A histidine on one strand of the target sits at the heart of this site, within reach of more than one binder loop. The target is a DUF1659 domain-containing protein from Lactobacillus hamsteri, and the binder is a nanobody. All the structures and changes in binding here come from computation, not measurement.

Target sequence: MVKNMTKSLATKSIQYAFSNFGKYGDKNKNRIFKNVRVDAEDEAVVKVGKTLAVLMGDSLHGAMEVVKRDIEITD

Starting nanobody: QVQLQESGGGLVQPGGSLRLSCAASGFTLGANFDRWYRQAPGEEREFVAFINQIDGTINYADSVKGRFTISRDNGKNTLYLQMNSLKPEDTAVYFCVAQRGFRPPSWGQGTQVTVSS

The predicted pose of the binder on its target:
């Protein structure tokens, strides 16, 4: 199944929001991770986000999934 | 959905102390990041204090550093602001603010603090 060639497949991205008052004030820094497995569990998404926050010296504020699915147009 | 209720305001003389409380319901305190703002009549809202539960980061406006202490009790789902050495310029309505994830921020109704000589 080739995700680029048949538009019946779903794709998933995760948008993380990171907080750090010293860097961003009371606004968040958003970072987007594309090509996430569609069946990725929320627990795994949160664990990755928390680990990234530690590496950046930030805190994980939020995680949002974006799923795109091609809808077949039929006669 | 999320409701915030401030309490602990009142009238106090300069040099006095007050402890504000903000009780939160309708959400868990997990990744929430809580803040206090204040607004005097005819003025814009002013940032007061911020606490990030995950990494322990605490920040204050310069005007309140050394006098105010923000803290949180997750067991009671409550945010606190201990205000010491109060000055007339601290007179304002104080608001707690919470935001969870990508949801819009939640504001409390506000509690009046009046410091008068």
């Amino acid at each position: 199944m080739v995700k680029n060639m048949t538009k019946s497949l779903a794709t998933k991205s995760i948008q993380y929001a990171f907080s750090n008052f010293g860097k961003y004030g009371d606004k968040n820094k958003n970072r987007i991770f594309k090509n996430v497995r569609v069946d990725a569990e929320d627990e795994a998404v949160v664990k990755v986000g928390k680990t990234l926050a530690v590496l950046m010296g930030d805190s994980l504020h939020g995680a949002m999934e974006v799923v795109k699915r091609d809808i077949e147009i039929t006669d | 959905q999320v409701q915030l209720q401030e309490s602990g305001g009142g009238l106090v003389q300069p040099g006095g102390s007050l402890r504000l409380s903000c009780a939160a319901s309708g959400f868990t305190l997990g990744a929430n990041f809580d803040r206090w703002y204040r607004q005097a009549p005819g003025e814009e809202r002013e940032f007061v204090a911020f606490i990030n539960q995950i990494d322990g980061t605490i920040n204050y406006a310069d005007s309140v550093k050394g006098r105010f202490t923000i803290s949180r009790d997750n067991g009671k789902n409550t945010l606190y602001l201990q205000m010491n050495s109060l000055k007339p310029e601290d007179t304002a309505v104080y608001f707690c603010v919470a935001q969870r994830g990508f949801r819009p921020p939640s504001w409390g109704q506000g509690t009046q603090v009046t410091v008068s000589s």

Numbering runs sequentially along each chain, with no antibody scheme. The target's His61 starts out against binder Phe33 in CDR1 and Gln99 and Gly101 in CDR3. Binder Phe102 lies across the target strands beside it, CDR2 hydrogen bonds to target Ser19 and Ser59, and binder Phe47, Phe50 and Asn59 gather around target Phe21.

In step 1, with arginine in place of Ala31, alanine in place of Phe33 and leucine in place of Asp34, all in CDR1, predicted affinity holds steady. Phe33 rests on target Ser19, Leu60 and His61, whereas alanine only grazes His61, and neither Arg31 nor Leu34 finds a lasting partner. Either the ring is dispensable or the other changes make up for it. The starting design stays.

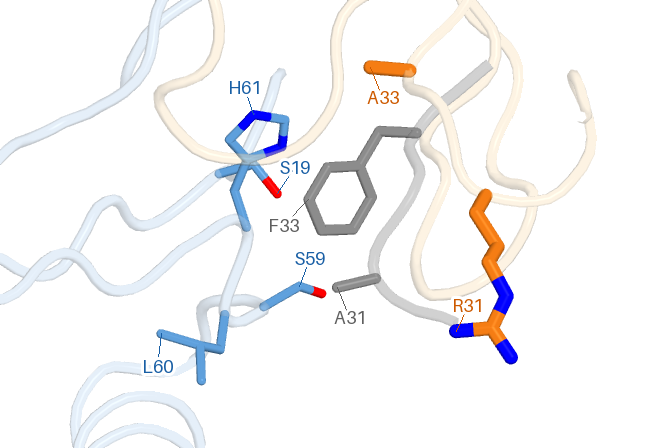
Alanine in place of Phe33 and arginine in place of Ala31, with old side chains gray, new ones orange, and target Ser19, Ser59, Leu60 and His61 blue. Here and below, any dashes link polar atoms that lie close in one sampled model; only those that persist from model to model count as bonds in the text.

In step 2, incorporating tyrosine in place of Phe102 is predicted to reduce affinity. This CDR3 phenylalanine covers target Gln15 to Ala17 on one strand and Gly62 to Met64 on another. The variant cannot be placed reliably, so I can only infer that the added hydroxyl is too polar or too bulky for this patch.

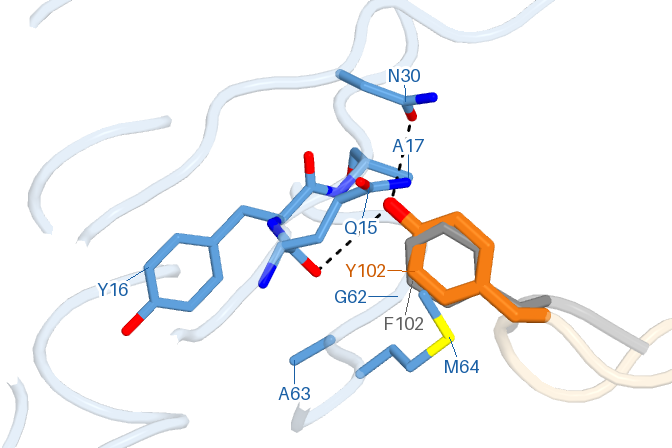
Tyrosine in place of Phe102, with target Gln15 to Ala17, Asn30 and Gly62 to Met64.

If I had to sum up the prediction for step 3, leucine in place of Phe102, in a word, it'd be worse. Again no trustworthy binding geometry emerges. Leucine is hydrophobic too, but smaller and branched, which suggests that the strands prefer a broad, flat ring. Phe102 stays.

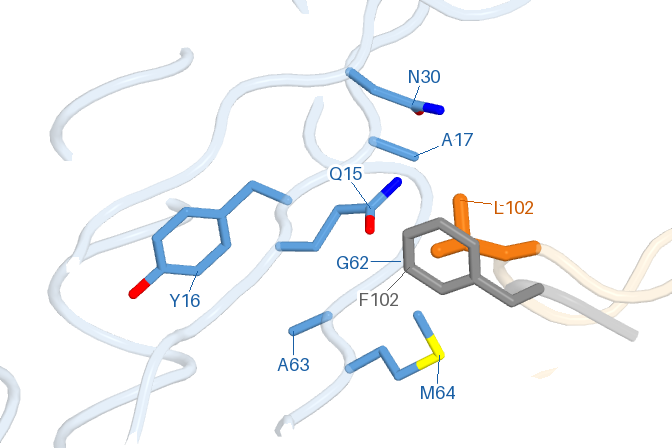
Leucine in place of Phe102, laid onto the earlier design's pose, with target Gln15 to Ala17, Asn30 and Gly62 to Met64.

For step 4, consider alanine in place of Phe33, histidine in place of Gln53 and tryptophan in place of Asn59. Relative to the starting design, predicted affinity is raised. In CDR2, the large indole of Trp59 spreads over target Asn20, Phe21 and Gly22, where asparagine reaches only Phe21, and His53 brushes target His61, where glutamine has no partner. Ala33 gives up the old ring's contacts.

The binder also shifts: Phe50 meets target His61, Ile54 meets target Leu60, and Asn52 hydrogen bonds to that leucine's backbone, while Gly101 loses its bond to His61. No single mutation can take the credit, and all three carry forward.

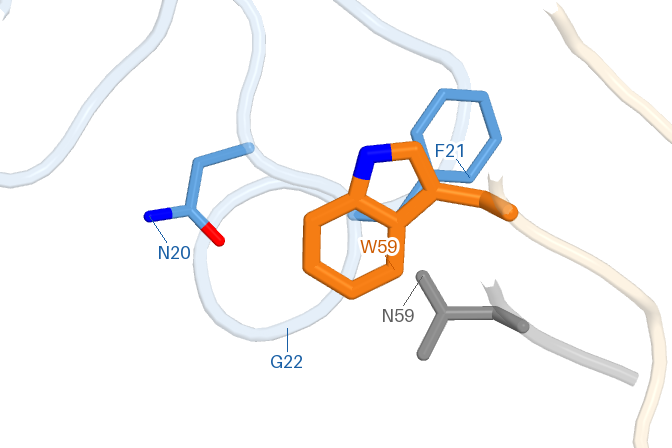
Tryptophan in place of Asn59, with target Asn20, Phe21 and Gly22.

Carrying glutamine in place of His53 in step 5, the binder forms a modelled interaction that matches that of the best design so far. The light touch on target His61 disappears, and binder Gln99 gains a backbone hydrogen bond to that residue. The previous gain does not seem to depend on His53, but a tie leaves it in the design.

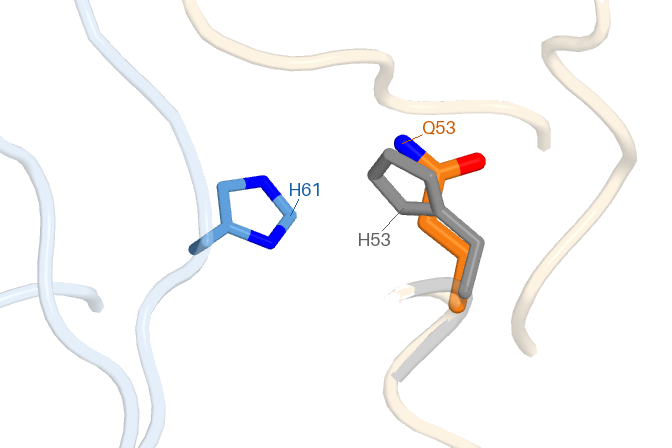
Glutamine in place of His53, with target His61.

Per the model, step 6, histidine in place of Ile54, probably leaves recognition of the target intact. The CDR2 isoleucine sits against target Leu60 and His61, which the more polar histidine only skims. Binder Phe50 leaves His61 while Gly101 regains its backbone bond there, so losses and gains may cancel. Ile54 is retained.

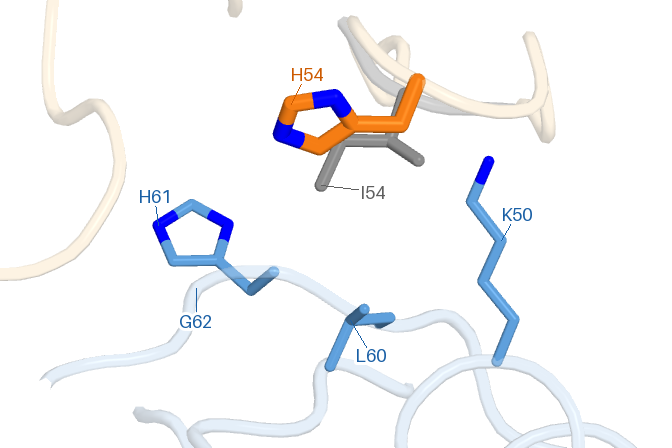
Histidine in place of Ile54, with target Lys50, Leu60, His61 and Gly62.

With glutamate introduced in place of Gly101 in step 7, computed affinity stays about level. The glycine lightly touches target Asn28, His61 and Gly62. Glutamate settles on Gly62 as binder Phe102 loses that contact, and binder Arg35 gains a hydrogen bond to the backbone of target Asp26. It looks like an even trade, and the glycine stays.

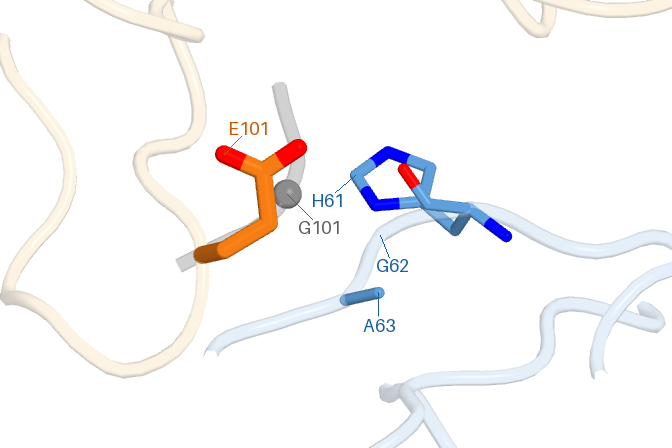
Glutamate in place of Gly101, with target His61, Gly62 and Ala63.

In step 8, incorporating asparagine in place of Trp59 is not expected to alter affinity. Contact with target Asn20 and Gly22 goes, while contact with Phe21 remains. The extra surface under the indole apparently adds little alone, so neither CDR2 reversal pins down the gain in step 4. Trp59 is kept.

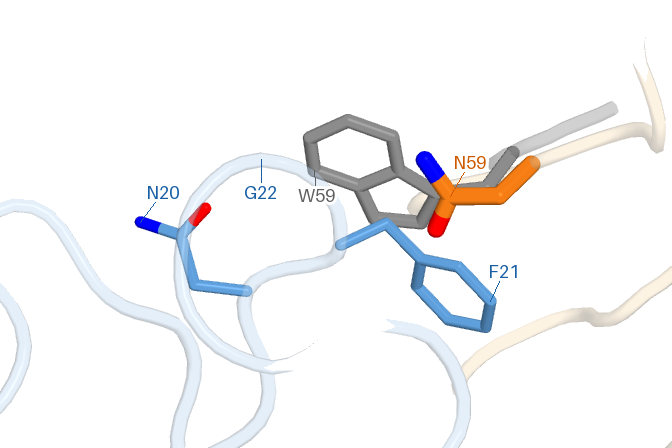
Asparagine in place of Trp59, with target Asn20, Phe21 and Gly22.

Step 9 puts serine in place of Asn52, asparagine in place of Asp55 and alanine in place of Phe102, and my word for the prediction is worse. Beforehand, Asn52 hydrogen bonds to target Ser19 and the Leu60 backbone, Asp55 bonds to target Ser59, and Phe102 covers its strand patch. The variant has no dependable pose. Losing the ring would fit steps 2 and 3, but the CDR2 mutations may contribute too.

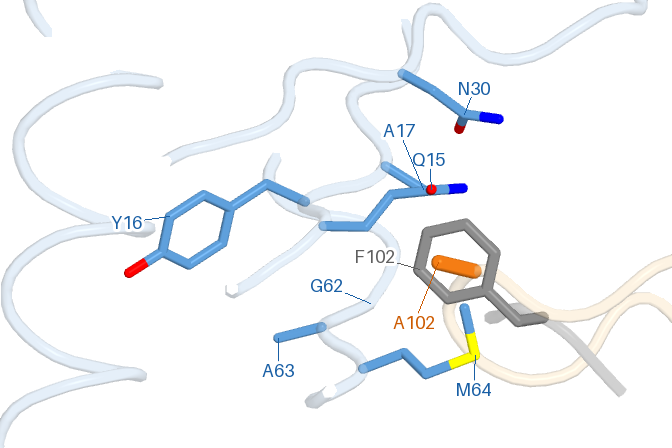
Alanine in place of Phe102, with target Gln15 to Ala17, Asn30 and Gly62 to Met64.

For step 10, take proline in place of Arg35, asparagine in place of Phe50 and leucine in place of Gly101. Against the best design so far, modelled affinity is lowered. Arg35 lightly contacts target Asp26 and His61, Phe50 leans on target Phe21 and His61, and Gly101 lies close to His61. Where their replacements sit is uncertain. Proline could distort the binder's backbone, asparagine removes aromatic packing, and leucine may crowd CDR3, but these effects cannot be separated.

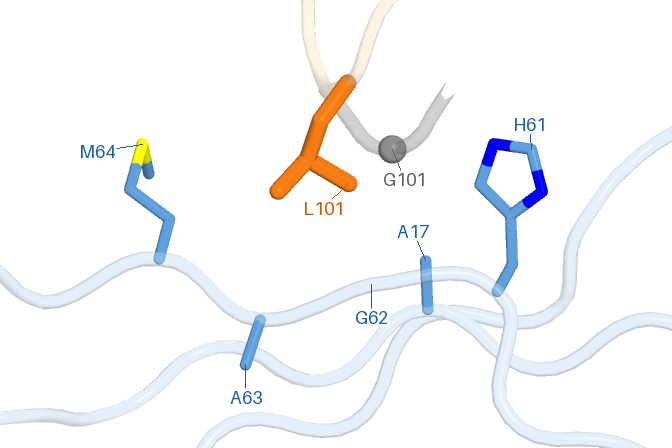
Leucine in place of Gly101, with target Ala17 and His61 to Met64.

Carrying tyrosine in place of Ile54, arginine in place of Thr57 and phenylalanine in place of Gly101, the step 11 binder is predicted to bind more weakly than the best design so far. Tyr54 keeps target His61 but loses Leu60, and Arg57 swaps a hydrogen bond to target Ser59 for one to the backbone of target Gly57. Phe101 moves onto much of the patch used by Phe102, which loses target Tyr16 and Ala17. The rings may be competing for one surface, though the CDR2 mutations could also be responsible.

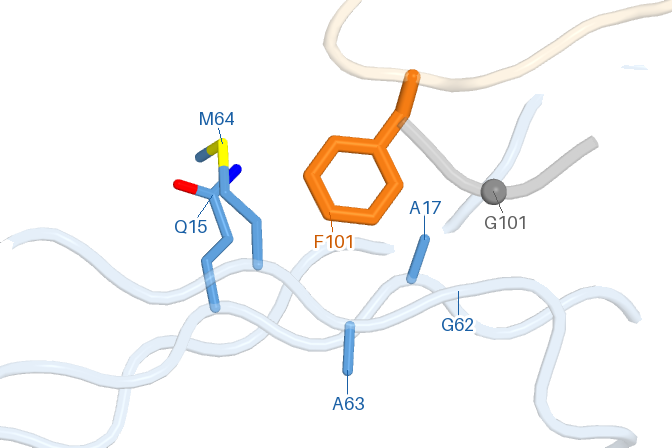
Phenylalanine in place of Gly101, with the old binder laid onto the new pose beside target Gln15, Ala17 and Gly62 to Met64.

Step 12 has leucine in place of Asp34, isoleucine in place of Thr57 and asparagine in place of Trp59, and by the model's account recognition is probably unchanged. Leu34 drops a faint contact with target His61, Ile57 lacks the hydroxyl that bonds to target Ser59, and Asn59 reaches only target Phe21. Binder Phe50 moves from target Phe21 and His61 to Ser19, while binder His53 bonds to the His61 backbone and Gln99 packs against that histidine. None of this is carried forward.

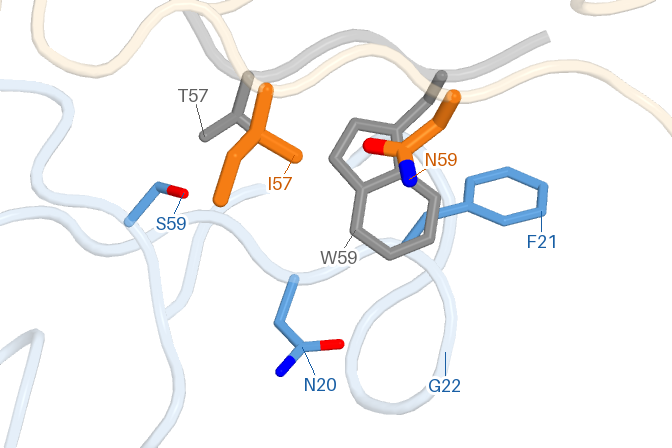
Asparagine in place of Trp59 and isoleucine in place of Thr57, with target Asn20, Phe21, Gly22 and Ser59.

In step 13, with only leucine in place of Asp34, predicted affinity rises. The aspartate just grazes target His61 and the leucine makes no lasting contact, so the effect is probably indirect, perhaps through how the binder's loops settle. Binder His53 gains a hydrogen bond to the His61 backbone, and Asn52 and Asp55 close in on target Ser59, although Phe50 leaves His61 and Asn52 loses its bond to target Ser19. Leu34 carries forward. Its companions in steps 1 and 12 may have masked the benefit.

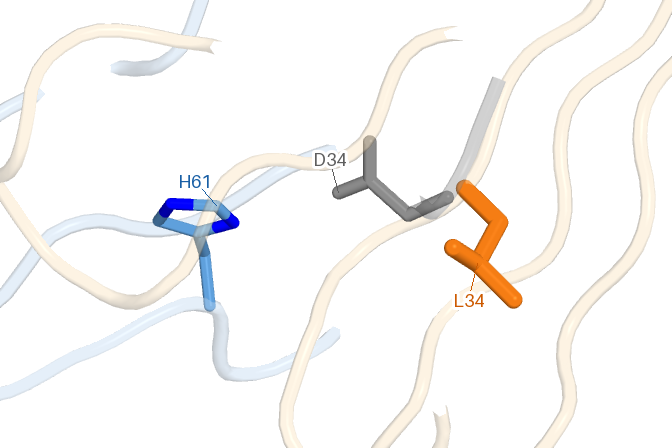
Leucine in place of Asp34, with target His61.

In step 14, incorporating tyrosine in place of His53, asparagine in place of Trp59 and leucine in place of Gly101 is predicted to reduce affinity sharply. By now His53 and Gly101 both hydrogen bond with target His61, and Trp59 rests on target Phe21. The variant cannot be positioned with confidence. Since Asn59 is tolerated in step 8, I suspect the bulkier residues near His61, but neither is tested alone.

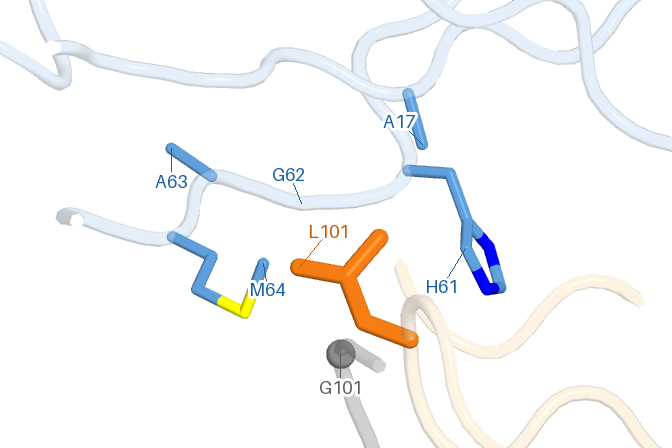
Leucine in place of Gly101, with target Ala17 and His61 to Met64.

Summing up step 15, leucine in place of Phe102 on the current design, the prediction is far worse. Leucine still reaches target Gln15, Ala17, Ala63 and Met64 and picks up Gly62, but it loses Tyr16, and binder Asp55 eases off target Ser59. Such modest changes hardly explain so large a drop. Presumably touching the same residues is no substitute for the close fit of a flat ring.

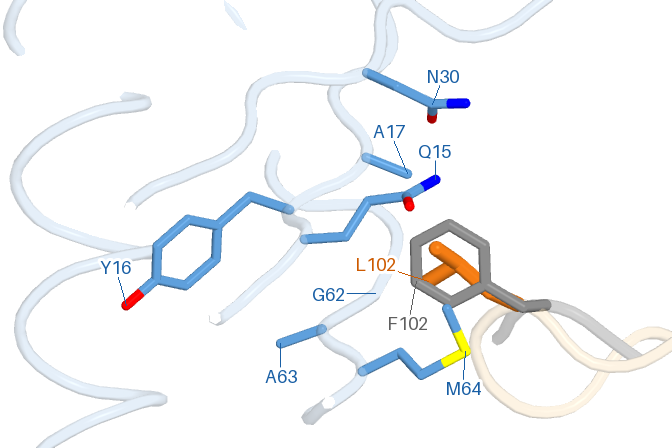
Leucine in place of Phe102, with target Gln15 to Ala17, Asn30 and Gly62 to Met64.

For step 16, consider glutamine in place of Arg35. Relative to the best design so far, computed affinity is lowered. In this design the arginine forms a salt bridge with Asp26 in a target loop. Glutamine, shorter and uncharged, has no stable contact with the target, so the lost charge pair is the likely cause. Arg35 stays.

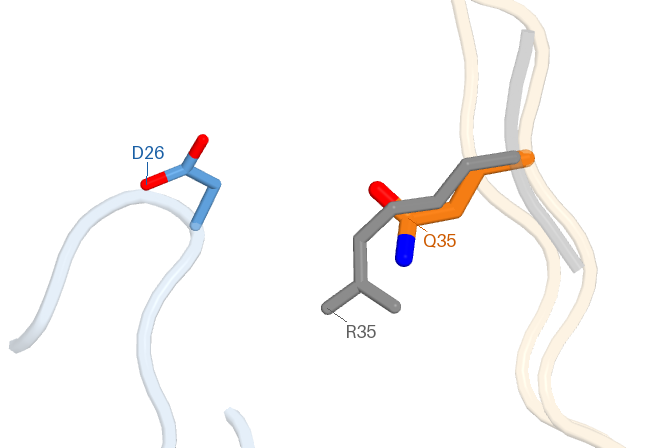
Glutamine in place of Arg35, with target Asp26.

Per the model, step 17, glutamine in place of Arg100, probably enhances recognition of the target. Neither side chain at this CDR3 position holds a contact with the target, and the only gain is that binder Trp59 again reaches target Gly22. The mutation removes a positive charge, but the contacts do not really explain the result. Gln100 is kept.

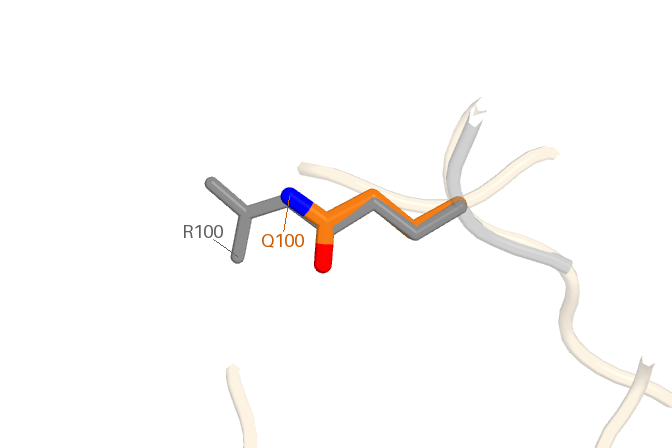
Glutamine in place of Arg100, with no target residue close enough to be drawn.

That makes the step 17 design the overall best, with Ala33, Leu34, His53, Trp59 and Gln100 as its differences from the start. It is predicted to bind far better than the starting nanobody, with moderate confidence in the modelled interface.

Final sequence: QVQLQESGGGLVQPGGSLRLSCAASGFTLGANALRWYRQAPGEEREFVAFINHIDGTIWYADSVKGRFTISRDNGKNTLYLQMNSLKPEDTAVYFCVAQQGFRPPSWGQGTQVTVSS

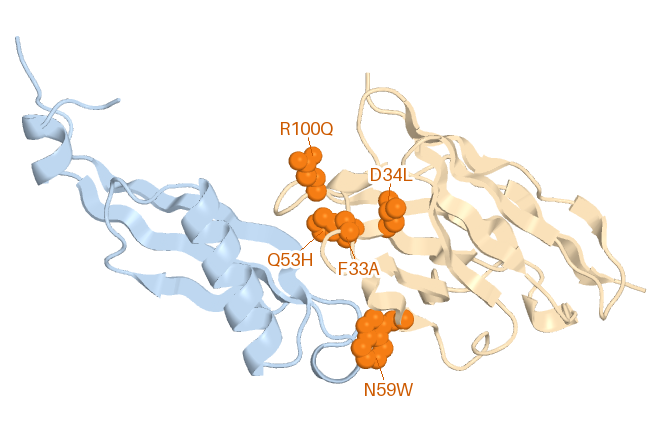
The whole final complex, with the target pale blue, the binder pale orange and the side chains that differ from the start as orange spheres.

What the predictions favor most clearly is phenylalanine at binder position 102, lying across target Gln15 to Ala17 and Gly62 to Met64, and arginine at 35, paired with target Asp26. Binder Tyr37 also bonds to that aspartate. The favored design meets target Ser59 and the Leu60 backbone with small polar side chains (Asn52, Asp55 and Thr57), surrounds target Phe21 with aromatics (Phe47, Phe50 and Trp59), and holds target His61 with His53, Gln99 and the Gly101 backbone. Positions 53, 54, 59 and 101 each tolerate a single swap on an earlier design. Away from direct contact, the predictions prefer uncharged leucine at 34 and glutamine at 100 to the original charged residues.

They argue against replacing Phe102, even with tyrosine or leucine, and against giving up the Arg35 salt bridge. I would also be wary of large hydrophobic residues at 101, which fare poorly each time, though always alongside other mutations.